Client: The target is a STAS domain-containing protein: MDYAFTTIEGCDGILLSGRCTYEDGTRFHDMLRDWDFAASPKVPIDLRFVTFIDSAAIGMMFILANRCREAGGHIIASGAAPHILRALRRAALDRYMEFR

The starting design is a 93-residue minibinder: SEEARIVRELKRRVRDEESDEVYVKLHRFVWAKRDPGFVSRKELKKIVKEAKKALKKILKLVKKRLKDEEKRRQAEELVRELFRLIDEEERRL

In silico complex, binder last:
Amino acid sequence: MDYAFTTIEGCDGILLSGRCTYEDGTRFHDMLRDWDFAASPKVPIDLRFVTFIDSAAIGMMFILANRCREAGGHIIASGAAPHILRALRRAALDRYMEFR
Amino acid sequence: SEEARIVRELKRRVRDEESDEVYVKLHRFVWAKRDPGFVSRKELKKIVKEAKKALKKILKLVKKRLKDEEKRRQAEELVRELFRLIDEEERRL
């Protein structure tokens, strides 16, 4: 898994790419440590380049969503391929962030 | 971590074909325990409660779906061990 902090539709956001798995726990931790949750009420996340996601990585996505909510914001996730979106919905992540 | 190993092993042995929520909830606990400042104390209490509920659901799946007695016993042992680890974390709260 790779991540980049970048501008998405005029907002500071996050681009995720590759396979997102349990093995990426340290990278996810670093991403959450370095993201300024207080800076923006909207957090766009671009999922177009995510090719696989497991339940461990989805658990990190839940933690990210809760950190955003605690700071008064919310996540808008976009561009997930159909199989990625199905995995996220099977885990009920759509209750904690908006999918477009 | 030992908790992460147990969660992966339970998922391999006992699948919920309709939902991954129970294993996601267990992985939230794995992450929160691995990195003690990672979530607020209030959120950690919530994660622990939800992890225990998820583990109880997995135990029901084990008893209902694993027909081989030895495989069922091994899965129940994993469930009990993870429950102990969650209880240890809860007592620290």
């Amino acid at each position: 898994m790779d991540y980049a902090f970048t501008t998405i539709e005029g907002c500071d956001g996050i681009l995720l790419s590759g396979r997102c798995t349990y093995e990426d726990g340290t990278r996810f931790h670093d991403m959450l440590r370095d993201w300024d949750f207080a800076a923006s009420p909207k957090v766009p996340i671009d999922l177009r380049f995510v090719t696989f996601i497991d339940s461990a990585a989805i658990g990190m996505m839940f933690i990210l969503a809760n950190r955003c909510r605690e700071a008064g914001g919310h996540i808008i996730a976009s561009g997930a391929a159909p199989h990625i979106l199905r995995a996220l919905r099977r885990a009920a992540l759509d209750r904690y962030m908006e999918f477009r | 971590s030992e908790e992460a190993r147990i969660v992966r092993e339970l998922k391999r042995r006992v699948r919920d074909e309709e939902s991954d929520e129970v294993y996601v909830k267990l992985h939230r606990f794995v992450w929160a325990k691995r990195d003690p400042g990672f979530v607020s104390r209030k959120e950690l209490k919530k994660i622990v409660k939800e992890a225990k509920k998820a583990l109880k659901k997995i135990l029901k799946l084990v008893k209902k779906r694993l027909k081989d007695e030895e495989k069922r016993r091994q899965a129940e042992e994993l469930v009990r061990e993870l429950f102990r680890l969650i209880d240890e974390e809860e007592r620290r709260l």

Where do they meet?

Consultant: The site is mostly helical. The binder's second helix lies across the target's Ser55, Ala56, Ile58, Gly59, Met60, Phe62 and Ile63, with one end near target Arg90 and Ala91. Its first helix covers target Tyr22, and a binder loop reaches target His29 and Leu32. All structures and outcomes here are computed, not measured.

Client: What does lysine in place of the binder's Glu21 do?

Consultant: That mutant is predicted to bind far worse than its parent, the best design so far. Glutamate rests against target Ala91 and Ala92 and forms a salt bridge with target Arg95; lysine keeps only Ala91. Putting a positive charge near that arginine probably contributes to the loss.

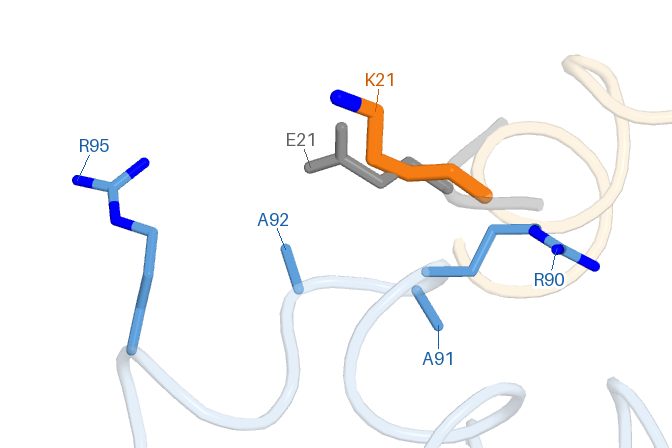
Lysine in place of Glu21, with the old side chain gray, the new one orange, and target Arg90, Ala91, Ala92 and Arg95 blue. Each close-up shows one of several predicted models, with close polar atoms joined by dashes; the text counts only contacts that most of the models share.

Client: And aspartate in place of Glu17?

Consultant: Predicted binding is about the same. Both residues hydrogen-bond to target Arg90 through their backbone, which would explain why side-chain length matters little. The parent stays, as it does after any tie.

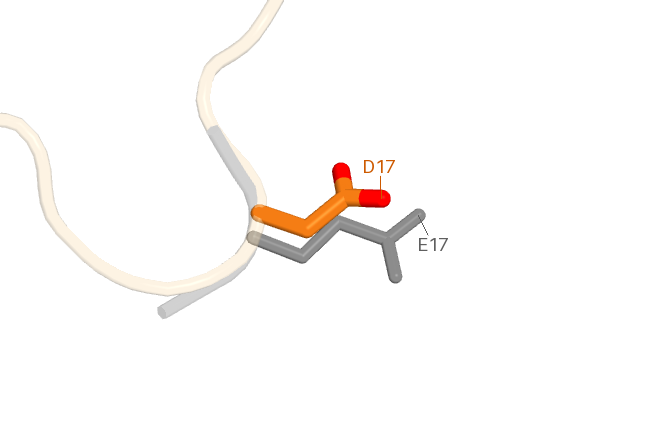
Aspartate in place of Glu17, with no target residue near enough to show.

Client: What about aspartate in place of Arg34?

Consultant: It is predicted to bind far worse. Arginine hydrogen-bonds to target Thr26, whereas aspartate finds no lasting contact, plausibly because it is too short. Binder Trp31 also loses touch with target Tyr22.

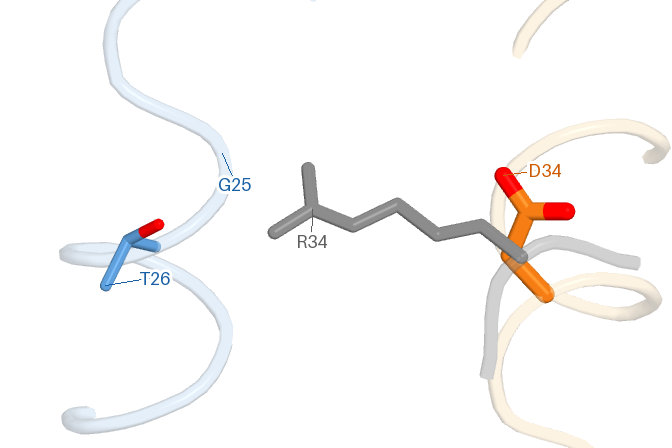
Aspartate in place of Arg34, beside target Gly25 and Thr26.

Client: How does aspartate in place of Glu18 fare?

Consultant: The prediction hardly moves. Glutamate only grazes target Arg90, and aspartate makes no steady contact, so there seems little to lose.

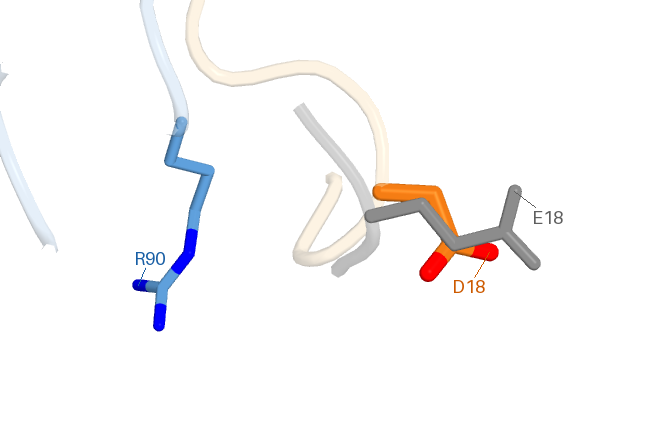
Aspartate in place of Glu18, with target Arg90.

Client: Suppose there is threonine in place of Lys11.

Consultant: Then the design is predicted to bind much worse. Lysine reaches from the first helix to hydrogen-bond with target Ser55. Threonine has a hydroxyl but makes no such bond, presumably for lack of reach.

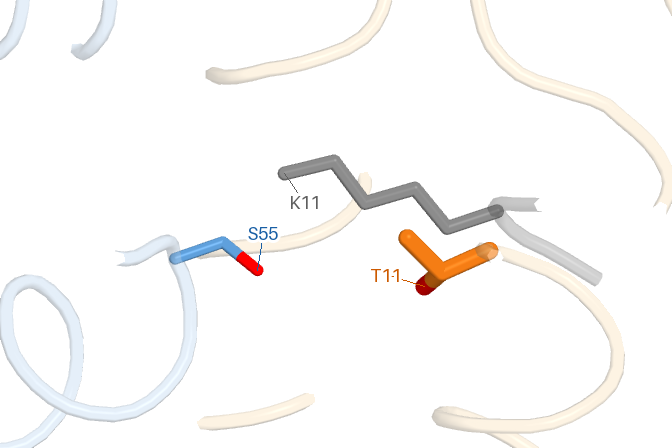
Threonine in place of Lys11, with target Ser55.

Client: What happens with methionine in place of Arg8?

Consultant: This mutant is predicted to bind better, and it becomes the parent. Both side chains lie against target Tyr22, so the contacts alone don't explain the gain. A flexible, nonpolar methionine may suit the aromatic ring better than a charged arginine does here.

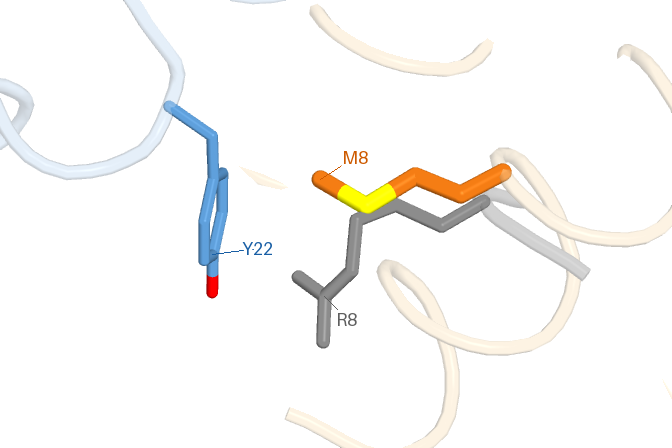
Methionine in place of Arg8, beside target Tyr22.

Client: And phenylalanine in place of Trp31?

Consultant: Far worse binding is predicted. Tryptophan touches target Tyr22, Gly25, Ala56, Met60 and Ile63, and hydrogen-bonds to the Ala56 backbone. Phenylalanine gives up Tyr22 and Ala56 for the target's Phe28, His29 and Leu32. It has no ring NH to donate a hydrogen bond, and the new packing apparently cannot compensate.

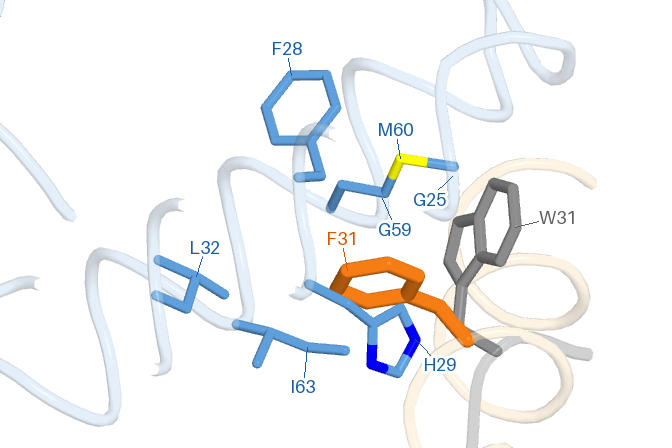
Phenylalanine in place of Trp31, among target Gly25, Phe28, His29, Leu32, Met60 and Ile63.

Client: What does tyrosine in place of Phe38 do?

Consultant: It is predicted to bind far worse. This loop phenylalanine nestles against target His29, Leu32, Met60 and Ile63. Tyrosine adds a hydrogen bond to His29 but loses Met60, and binder Asp35 no longer touches His29. The hydroxyl may be awkward to accommodate in this largely nonpolar patch.

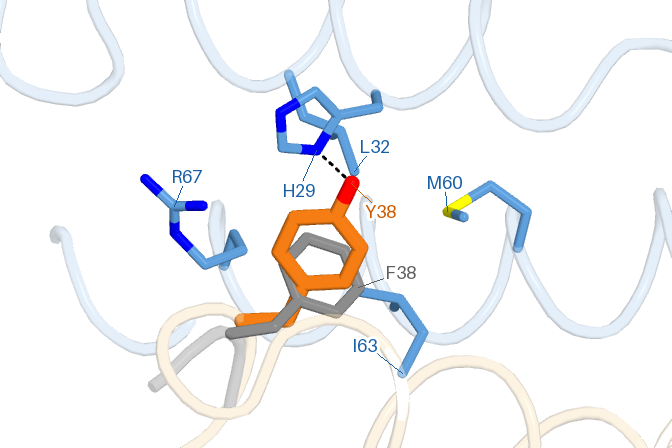
Tyrosine in place of Phe38, with the old binder laid onto the new pose, near target His29, Leu32, Met60 and Ile63.

Client: How about leucine in place of Asp20?

Consultant: The mutant is predicted to bind better, so Leu20 joins Met8 in the parent. Aspartate engages only target Arg90, through packing, a salt bridge and a bond between backbones. Leucine instead settles against target Ser55, Ile58, Ala87 and Ala91. Covering that mostly nonpolar surface seems worth more than the lost polar contacts. Elsewhere, binder Trp31 gains target Gly59, and binder Asp35 forms a hydrogen bond with target His29.

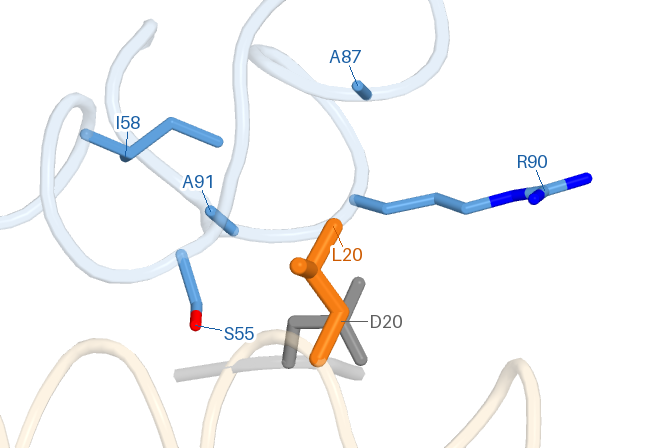
Leucine in place of Asp20, among target Ser55, Ile58, Ala87, Arg90 and Ala91.

Client: On this parent, what comes of phenylalanine in place of Trp31?

Consultant: It is predicted to bind worse here too. The ring again moves toward target Phe28, His29 and Leu32, leaving target Tyr22, Gly25, Ala56 and Gly59 and forfeiting the backbone hydrogen bond. Being aromatic is evidently not enough.

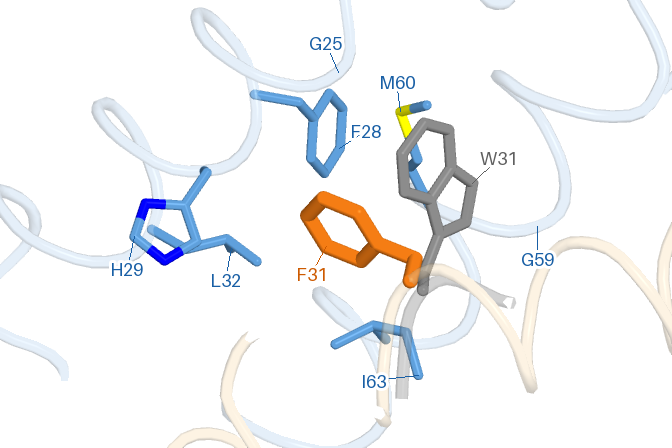
Phenylalanine in place of Trp31, with target Gly25, Phe28, His29, Leu32, Gly59, Met60 and Ile63.

Client: And aspartate in place of Lys11?

Consultant: Predicted binding is essentially unchanged, and the parent keeps lysine. Despite its opposite charge, aspartate also hydrogen-bonds to target Ser55. Set beside the threonine result, this suggests that the bond matters more than the charge.

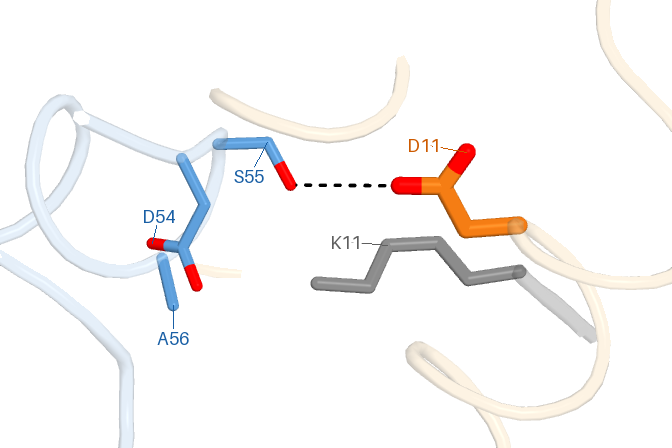
Aspartate in place of Lys11, near target Asp54, Ser55 and Ala56.

Client: What about valine in place of Trp31?

Consultant: That replacement is predicted to bind far worse. Of tryptophan's partners on the target, valine retains just Met60 and Ile63, and the hydrogen bond to target Ala56 is gone. So small a side chain probably leaves much of the space unfilled.

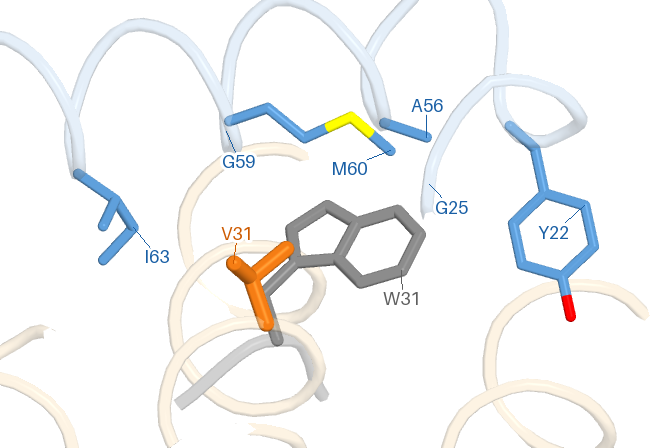
Valine in place of Trp31, among target Tyr22, Gly25, Ala56, Gly59, Met60 and Ile63.

Client: How does the current parent take tyrosine in place of Phe38?

Consultant: Worse binding is predicted again. Tyrosine keeps phenylalanine's contacts with target His29 and Leu32, hydrogen-bonds to His29 and adds target Ile63. The contacts don't explain the decline, though stripping water from the hydroxyl could cost more than its bond returns.

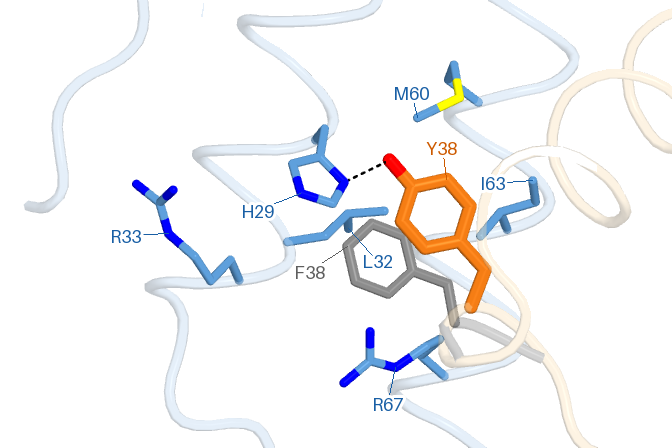
Tyrosine in place of Phe38, near target His29, Leu32, Arg33, Met60, Ile63 and Arg67.

Client: Suppose there is asparagine in place of His27.

Consultant: The design is then predicted to bind far worse. Both residues sit against target Ser55 and Ala56, and asparagine even adds a hydrogen bond to Ser55, so no lost contact accounts for it. Perhaps histidine's flat ring covers these small residues more fully.

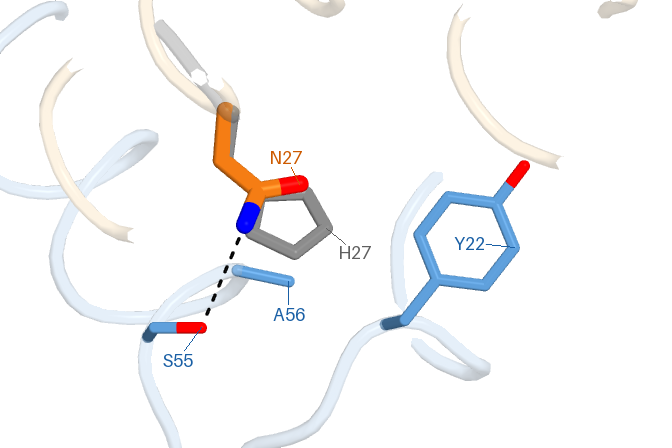
Asparagine in place of His27, beside target Tyr22, Ser55 and Ala56.

Client: What does threonine in place of Leu20 do?

Consultant: It is predicted to bind worse. Threonine touches target Arg90 and Ala91 but lets go of leucine's other partners, Ser55, Ile58 and Ala87. Like the original aspartate, it seems too short and polar for this patch.

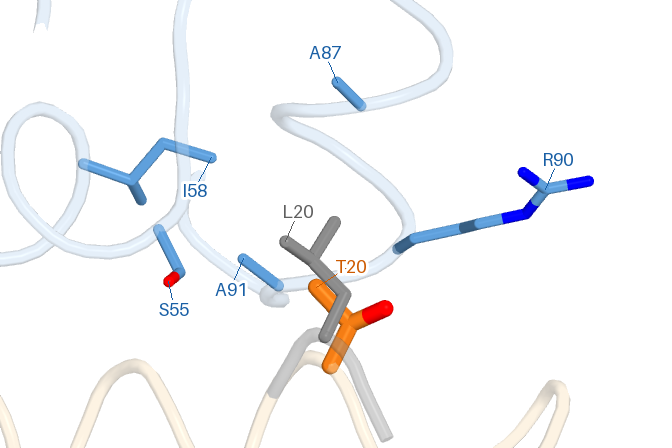
Threonine in place of Leu20, among target Ser55, Ile58, Ala87, Arg90 and Ala91.

Client: And proline in place of Ala4?

Consultant: The prediction is level with the parent, which keeps alanine. Either residue leans on target Tyr22. Proline often disrupts helices, but it is usually easier to accommodate in the first turn, which may be why it is tolerated here.

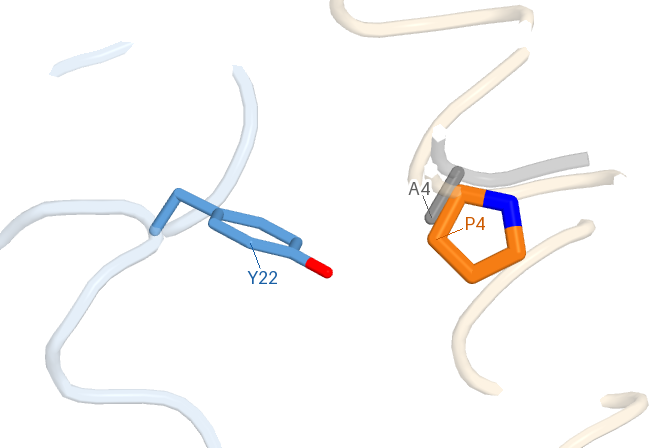
Proline in place of Ala4, beside target Tyr22.

Client: How about valine in place of Glu21?

Consultant: No real change in binding is predicted, so glutamate stays. In this parent it touches only target Ala91, without the earlier salt bridge to target Arg95, and valine does the same. The negative charge looks dispensable here, although lysine's positive charge may still be unwelcome.

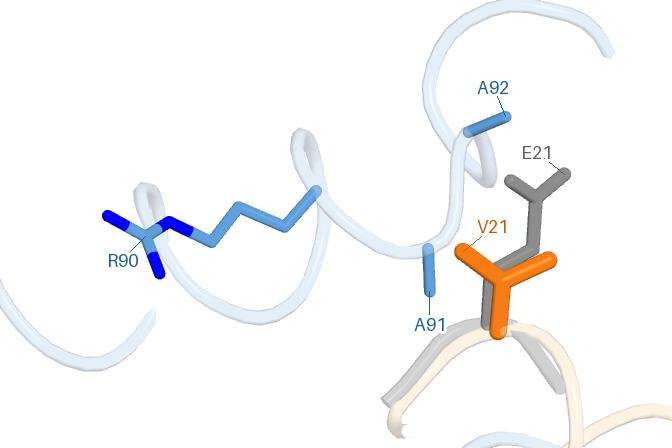
Valine in place of Glu21, near target Arg90, Ala91 and Ala92.

Client: What happens with asparagine in place of Arg28?

Consultant: This mutant is predicted to bind much worse. Arginine lies along target Gly59 and Phe62, while asparagine merely brushes them and target Ile63. Arginine's value here probably comes from its long chain and flat end acting as packing surfaces.

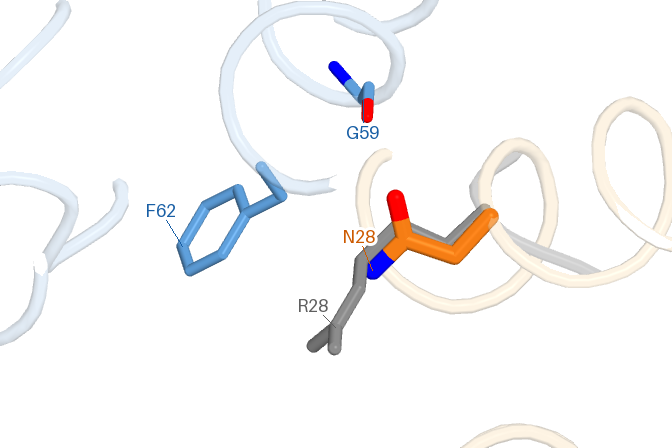
Asparagine in place of Arg28, beside target Gly59 and Phe62.

Client: And alanine in place of Lys11?

Consultant: It is predicted to bind far worse. Alanine's methyl group cannot replace the hydrogen bond to target Ser55, and it holds no other steady contact. That fits the pattern from threonine and aspartate.

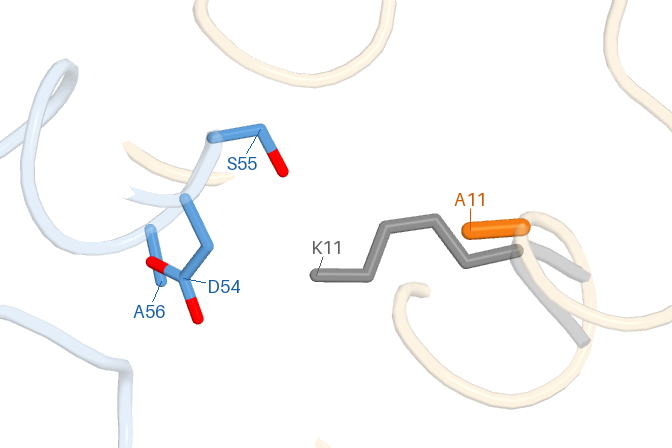
Alanine in place of Lys11, near target Asp54, Ser55 and Ala56.

Client: Which design comes out best overall?

Consultant: The one with methionine in place of Arg8 and leucine in place of Asp20. It is predicted to bind far better than the starting design, and its interface is modelled with confidence.

Its sequence is: SEEARIVMELKRRVRDEESLEVYVKLHRFVWAKRDPGFVSRKELKKIVKEAKKALKKILKLVKKRLKDEEKRRQAEELVRELFRLIDEEERRL

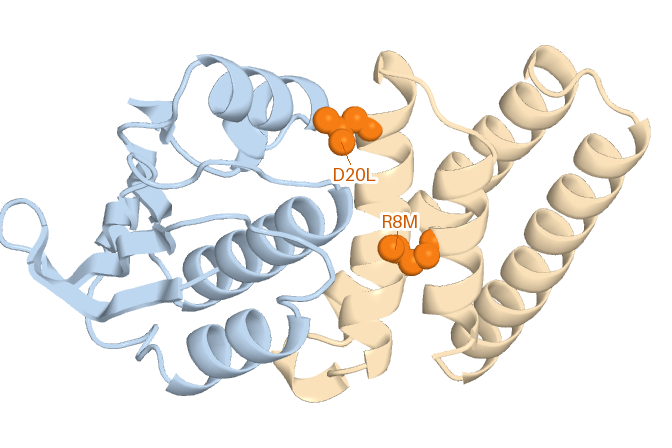
The whole final complex, with the target pale blue, the binder pale orange, and binder Met8 and Leu20 as orange spheres.

Client: So what does this target want from a binder?

Consultant: The predictions favor a second helix that covers the site with substantial side chains. That means tryptophan at 31, for broad packing and a hydrogen bond to the target's Ala56 backbone; histidine at 27, over target Ser55 and Ala56; arginine at 28, along target Gly59 and Phe62; and leucine at 20, against target Ile58, Ala87 and Ala91. Binder Val24 sits among them, though no mutant tests it.

Around that core, they favor methionine at 8 against target Tyr22, phenylalanine at 38 against target His29 and Leu32, and side chains at 11 and 34 that can hydrogen-bond to target Ser55 and Thr26, respectively. Binder positions 4, 17 and 18 tolerate the replacements tried, and 21 accepts valine.

They disfavor shrinking the core side chains, losing those hydrogen bonds, lysine at 21 and tyrosine at 38. As positions 27 and 38 show, an extra hydrogen bond does not by itself improve predicted binding.